# Design review: a nanobody against a Bacteroidota acyl carrier protein

The target is an acyl carrier protein from Bacteroidota, or possibly one domain of it. The site is a largely acidic surface of helices and loops, with hydrophobic side chains among the charges.

Target sequence: MERDELLEMAREEIFDKMHEFNYINNIEVIDDVREDSNLSSDLAMDIFDLLEVLMGIEEKMDIRIPDDVFGDKSVDELTVGIFVDMLYDWFKSK

Starting nanobody: QVQLQESGGGLVQAGGSLRLSCAASGNIAGITSYGWYRQAPGKEREFVAAILRGGSTYYADSVKGRFTISRDNAKNTVYLQMNSLKPEDTAVYYCASGARLYWGQGTQVTVSS

Numbering is sequential along each chain, with no antibody scheme applied. All structures and binding outcomes here are computed predictions, not measurements.

At the start, the binder's Ser33, Tyr37, Phe47 and Ala50 gather around target Phe48. CDR2 lies against target Ile47, Leu51 and Glu59, while CDR3 reaches target Lys17, Phe21, Asp46 and Asp49. Each mutant is built on and compared with the template, the best design so far. Substitutions always refer to the binder.

## 1. Thr32Glu/Ser33Lys/Gly35Arg

With Thr32Glu/Ser33Lys/Gly35Arg, the predicted complex seems far more loosely bound. In the template's CDR1, Ser33 rests on target Phe48 and hydrogen-bonds to target Glu52, while Thr32 and Gly35 graze target Met55 and Phe48, respectively. The mutant has no reliable pose. Long side chains may crowd the target's aromatic ring, even though positive charge broadly complements this surface.

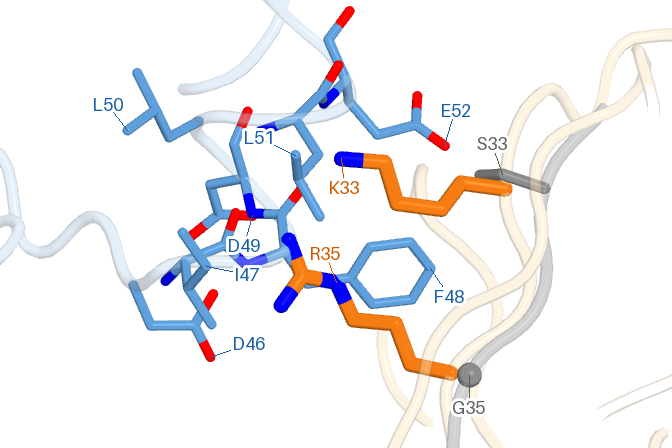
Ser33Lys and Gly35Arg overlaid on the template's pose near target Phe48 and Glu52, with old side chains gray, new ones orange and target residues blue. These views use one predicted model apiece and draw its polar contacts as dashes; the text counts only contacts that most of the models share.

## 2. Arg100Glu/Leu101Ile

The predicted consequence of Arg100Glu/Leu101Ile is greatly weakened binding. In CDR3, Arg100 forms salt bridges with target Asp46 and Asp49 and hydrogen-bonds to the target's Ala44 backbone. Binder Leu101 lies against target Glu20, Phe21 and Ile24. No dependable pose emerges for the mutant. Placing glutamate among aspartates is the likelier problem, since isoleucine keeps the hydrophobic character of leucine.

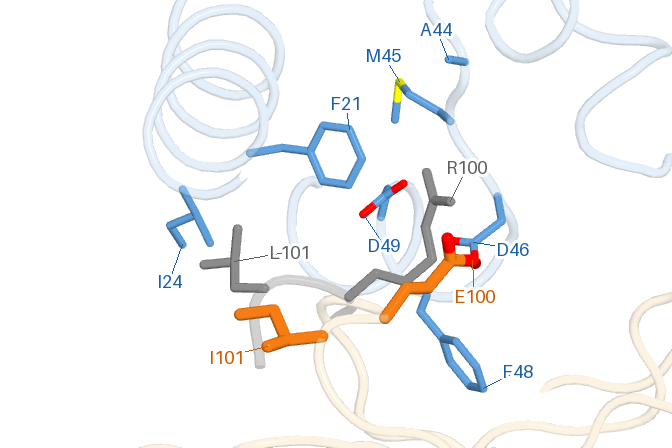
Arg100Glu and Leu101Ile beside target Phe21, Ile24, Asp46 and Asp49.

## 3. Ser56Glu/Ala99Leu/Arg100Ser/Leu101Pro

Ser56Glu/Ala99Leu/Arg100Ser/Leu101Pro seems to diminish predicted affinity sharply, and the binder's placement becomes uncertain. The template's Ala99 fits against target Phe48, Asp49 and Glu52, where leucine may be too bulky. Serine cannot replace the salt bridges of binder Arg100, and proline could distort CDR3. In CDR2, Ser56Glu brings negative charge toward target Asp67. Any of these might contribute.

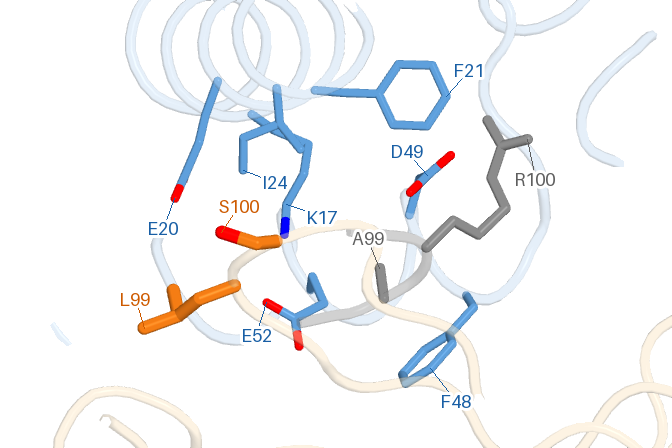
Ala99Leu and Arg100Ser overlaid on the template's pose near target Phe48, Asp49 and Glu52.

## 4. Ser33Thr/Arg100Asp

Consider Ser33Thr/Arg100Asp, which is predicted to worsen binding severely. The mutant yields no trustworthy pose. Threonine retains the hydroxyl that binder Ser33 offers target Glu52, though it adds a methyl group near target Phe48. Aspartate is the more drastic change, probably turning attraction to target Asp46 and Asp49 into repulsion.

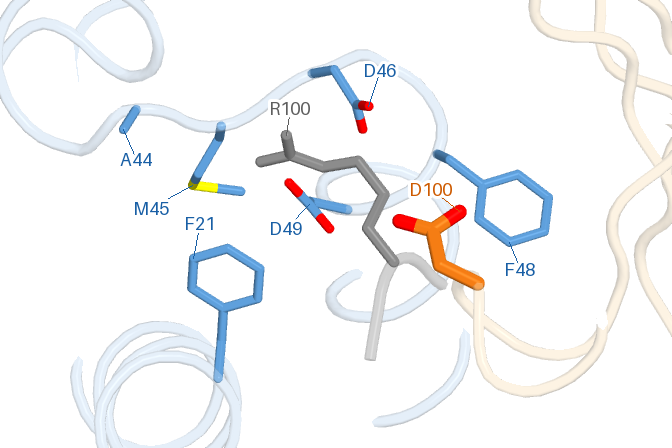
Arg100Asp near target Ala44, Asp46 and Asp49.

## 5. Ala50Ser/Arg53Tyr/Arg100Tyr/Leu101Lys

With Ala50Ser/Arg53Tyr/Arg100Tyr/Leu101Lys, the modelled complex seems much less tightly bound, with no settled pose. The tyrosines remove the charges that pair binder Arg53 with target Glu59 and binder Arg100 with the target's aspartates. Serine and lysine bring polar groups to positions that face target Phe48 and Phe21, respectively. Both electrostatic and hydrophobic matching probably suffer.

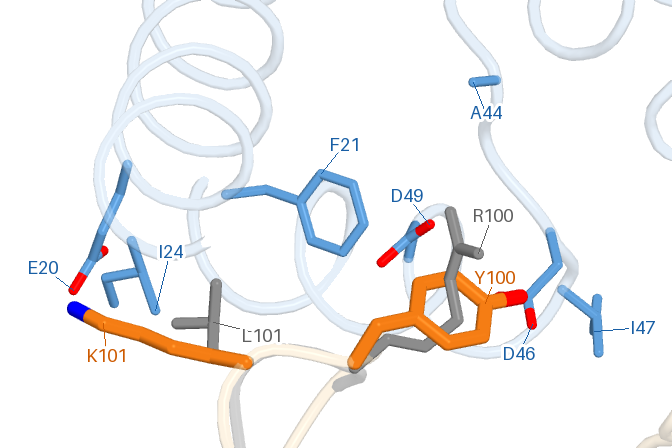
Arg100Tyr and Leu101Lys overlaid on the template's pose near target Phe21, Ile24, Asp46 and Asp49.

## 6. Leu52Val/Arg100Tyr/Tyr102Phe

The expected consequence of Leu52Val/Arg100Tyr/Tyr102Phe is much weaker binding, and the mutant cannot be placed reliably. Valine shortens a CDR2 side chain that meets target Leu51, while binder Tyr102 only brushes target Ile24 to begin with. Loss of binder Arg100 recurs here, suggesting that an aromatic ring cannot stand in for its charge.

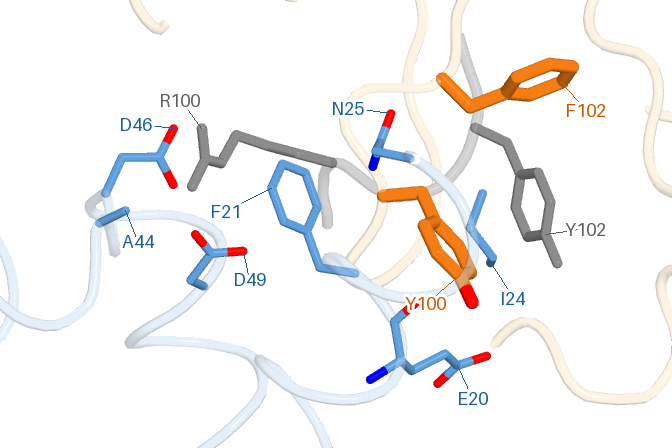
Arg100Tyr and Tyr102Phe overlaid on the template's pose near target Ile24, Asp46 and Asp49.

## 7. Ser33Arg/Ala99Thr/Leu101Phe

Ser33Arg/Ala99Thr/Leu101Phe seems to reduce predicted affinity greatly. No convincing pose remains, even with binder Arg100 intact. Each substitution enlarges a residue already touching the target: Ser33 and Ala99 at target Phe48 and Glu52, and Leu101 at target Phe21 and Ile24. Crowding is plausible, but its source is unresolved.

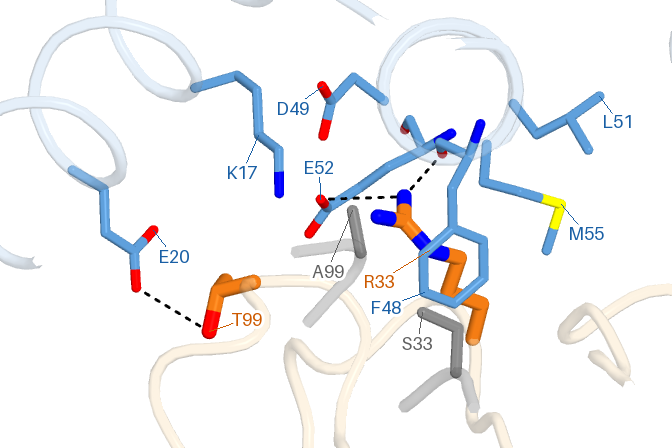
Ser33Arg and Ala99Thr near target Phe48, Asp49 and Glu52.

## 8. Ala50Val/Ser56Arg/Gly98Ser/Ala99Asn

Consider Ala50Val/Ser56Arg/Gly98Ser/Ala99Asn, which is predicted to improve binding and becomes the template. Where binder Ser56 only skims target Asp67, arginine forms salt bridges with target Glu58 and Asp67 and hydrogen-bonds to the target's Ile65 backbone. It also lies against target Arg64, despite their like charges. Binder Val50 keeps the contact with target Phe48 using a larger hydrophobic group.

In CDR3, Gly98Ser gives up a backbone hydrogen bond to target Lys17. Binder Asn99, however, bonds to that lysine's backbone and keeps its own backbone bond to target Glu52. The new polar contacts plausibly outweigh some lost packing on target Phe21 and Phe48, though no substitution is tested alone.

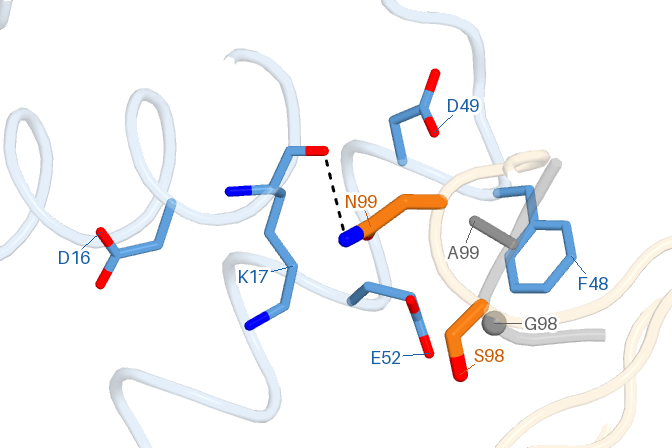
Ala99Asn and Gly98Ser near target Lys17, Phe48 and Glu52.

## 9. Ser33Phe/Arg56Ser/Asn99Ser

With Ser33Phe/Arg56Ser/Asn99Ser, the predicted complex seems far looser. Binder Phe33 touches target Phe48, Leu51 and Glu52 but cannot keep serine's hydrogen bond. Binder Ser56 meets target Asp67 without a salt bridge, and Ser99 no longer holds target Lys17. The pose shifts, separating binder Arg53 from target Glu59. Added hydrophobic contact apparently fails to repay these polar losses.

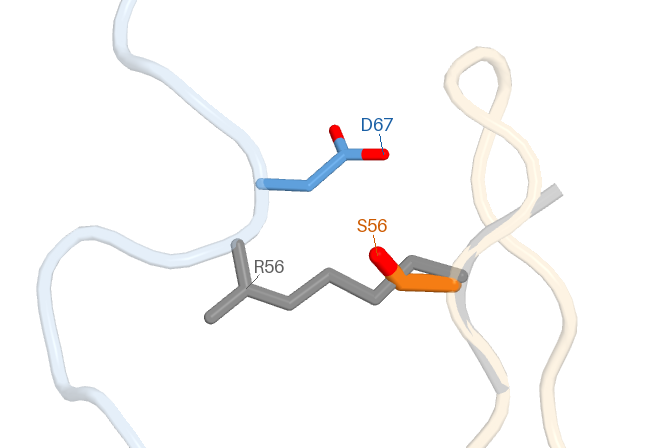
Arg56Ser near target Asp67, with the template overlaid on the mutant's pose.

## 10. Leu52Ile/Asn99Glu/Leu101Tyr

The computed consequence of Leu52Ile/Asn99Glu/Leu101Tyr is substantially weakened binding. Binder Glu99 gains a salt bridge with target Lys17, but sits near the like-charged target Glu20 and loses the hydrogen bonds involving backbone. Binder Ile52 keeps target Met55 but loses Leu51, while binder Tyr101 touches target Glu20 and Ile24. A salt bridge may be a poor trade when another acid is so close.

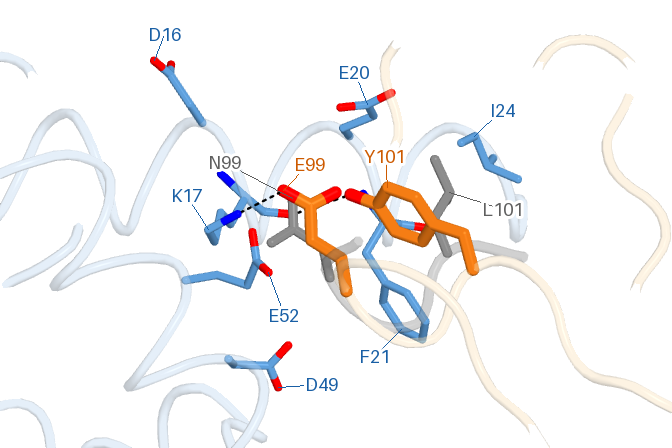
Asn99Glu and Leu101Tyr near target Lys17, Glu20 and Ile24.

## 11. Thr32Arg/Gly54Ser/Ala96Val

Thr32Arg/Gly54Ser/Ala96Val seems to enhance predicted affinity, and this mutant becomes the template. Binder Thr32 is barely engaged, whereas Arg32 lies against target Met55 and pairs with target Glu59. In CDR3, Val96 turns a glancing contact with target Phe48 into packing. Binder Phe47 and Arg100 also meet that ring, although Ser33 leaves it. Binder position 54 has no persistent contact before or after. Better enclosure of the ring and the added charge pair could both help.

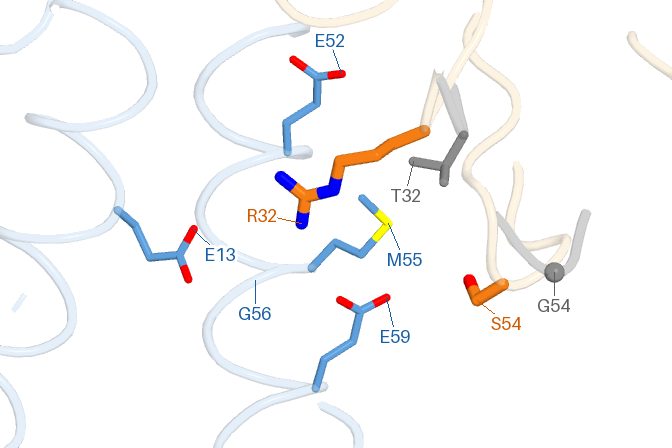
Thr32Arg and Gly54Ser with target Glu52, Met55 and Glu59.

## 12. Ile31Val/Leu101Ile

Consider Ile31Val/Leu101Ile, which is predicted to strengthen binding and is carried forward as the template. Binder position 31 makes no lasting contact in either form, and Ile101 meets target Glu20, Phe21 and Ile24 just as leucine does. Binder Tyr58 newly touches target Asp67, but the contacts do not clearly explain the gain. Isoleucine's acceptance here points to Arg100Glu as the main liability in mutant 2.

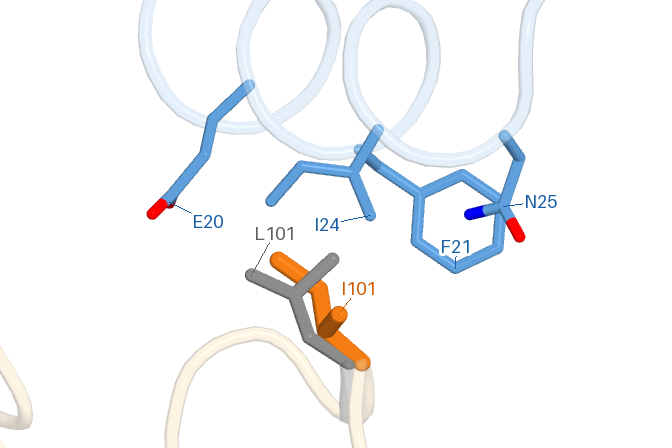
Leu101Ile beside target Glu20, Phe21 and Ile24.

## 13. Ala29Ser/Ser33Phe/Val50Ala/Asn99Thr

With Ala29Ser/Ser33Phe/Val50Ala/Asn99Thr, the modelled complex seems much more loosely bound. The template's Asn99 hydrogen-bonds to target Lys17, Glu20 and Glu52, whereas threonine makes no stable contact. Binder Phe33 trades the bond to target Glu52 for packing on target Phe48 and Leu51. Binder Ala50 still touches target Phe48, and position 29 stays off the interface. The binder moves, perhaps to accommodate phenylalanine, and its Arg53 and Arg56 lose their salt bridges to target Glu59 and Glu58, respectively.

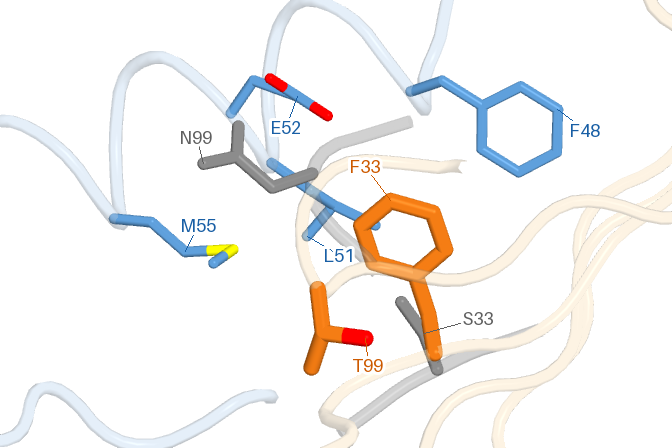
Asn99Thr and Ser33Phe near target Phe48, Leu51 and Glu52, with the template overlaid on the mutant's pose.

## 14. Ser33Phe/Val50Ala/Arg56Gly

The predicted consequence of Ser33Phe/Val50Ala/Arg56Gly is a large loss of binding. Glycine abandons arginine's network around target Glu58, Ile65 and Asp67, while binder Ala50 remains against target Phe48. Binder Phe33 spreads across target Phe48, Leu51, Glu52 and Met55. As in each mutant carrying it, the pose shifts and binder Arg53 loses its salt bridge, suggesting that the ring is too large for the original arrangement.

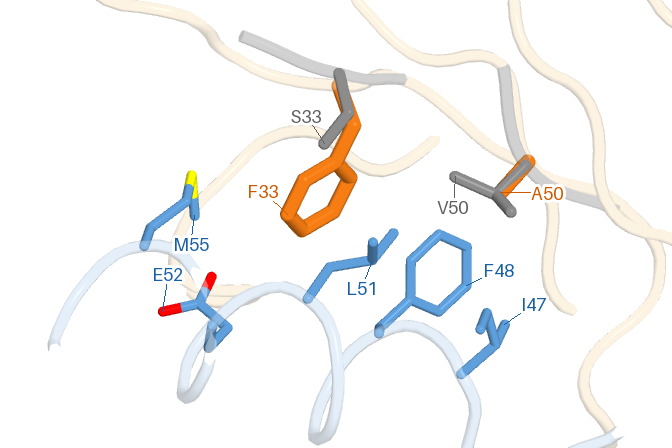
Ser33Phe and Val50Ala near target Phe48, Leu51 and Met55, with the template overlaid on the mutant's pose.

## 15. Ser33Asp/Arg56Glu/Tyr58Lys

Ser33Asp/Arg56Glu/Tyr58Lys seems to diminish predicted affinity drastically, leaving no credible pose. Binder Asp33 would face target Glu52, and binder Glu56 would face target Glu58 and Asp67, so repulsion is likely at both places. Lysine also removes the ring that binder Tyr58 lays against target Leu51 and Asp67.

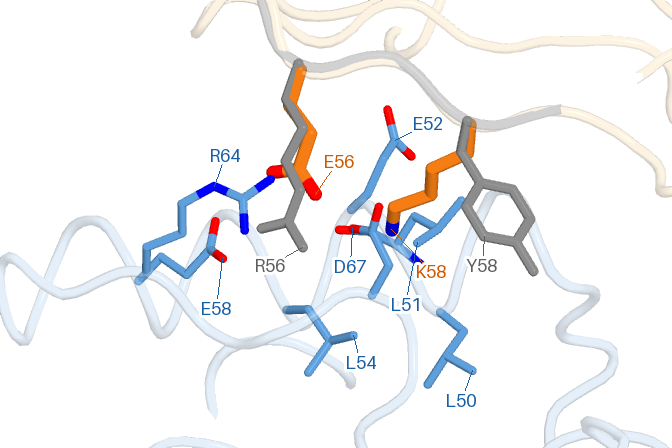
Arg56Glu and Tyr58Lys overlaid on the template's pose near target Leu51, Glu58, Arg64 and Asp67.

## 16. Arg56Tyr/Asn99Asp

Consider Arg56Tyr/Asn99Asp, which is expected to worsen binding greatly. Binder Tyr56 only skims the target around Asp67, without arginine's salt bridges. Binder Asp99 loses target Lys17 and Glu20 and merely brushes target Glu52 and Met55. Aspartate matches asparagine in size, but its charge and lack of a side-chain hydrogen-bond donor probably suit this acidic neighborhood poorly.

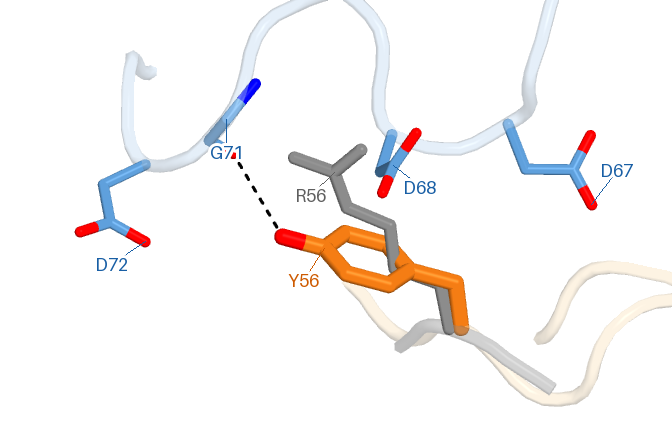
Arg56Tyr near target Asp67, Asp68, Gly71 and Asp72, with the template overlaid on the mutant's pose.

## What the predictions favor

The best design is mutant 12, which also carries the substitutions of mutants 8 and 11. It is predicted to bind far better than the starting nanobody, through a confidently modelled interface.

Final sequence: QVQLQESGGGLVQAGGSLRLSCAASGNIAGVRSYGWYRQAPGKEREFVAVILRSGRTYYADSVKGRFTISRDNAKNTVYLQMNSLKPEDTAVYYCVSSNRIYWGQGTQVTVSS

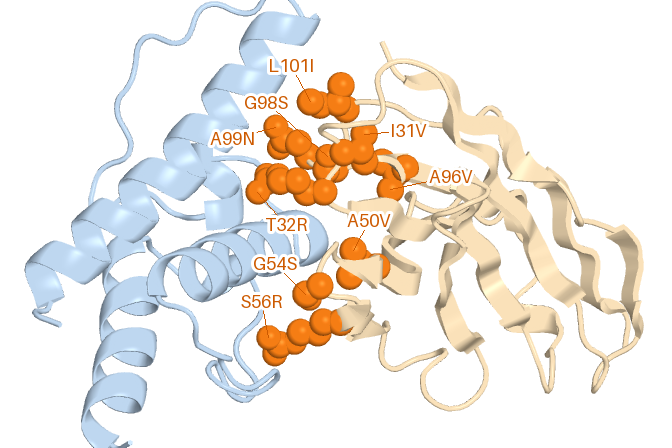
The final complex, with the target pale blue, the binder pale orange and side chains that differ from the start as orange spheres.

The predictions favor a hydrophobic cradle for target Phe48, built from binder Tyr37, Phe47, Val50 and Val96. Nearby, binder Leu52 and Tyr58 cover target Met55 and Leu51, respectively, and an aliphatic residue at binder position 101 suits target Phe21 and Ile24.

Around this core, they favor arginines facing acids: binder Arg100 at target Asp46 and Asp49, binder Arg56 at target Glu58 and Asp67, and binder Arg53 at target Glu59. Binder Arg32 is less certain, since the final model places it near the like-charged target Lys17, without its earlier salt bridge. Neutral hydrogen bonders fit the tighter spots, with binder Ser33 at target Glu52 and binder Asn99 between target Lys17, Glu20 and Glu52.

The predictions discourage replacing binder Arg100 or Arg56, enlarging Ser33, and putting acids at binder positions 33, 56, 99 or 100. Because every mutant combines substitutions, these preferences are inferences from recurring patterns.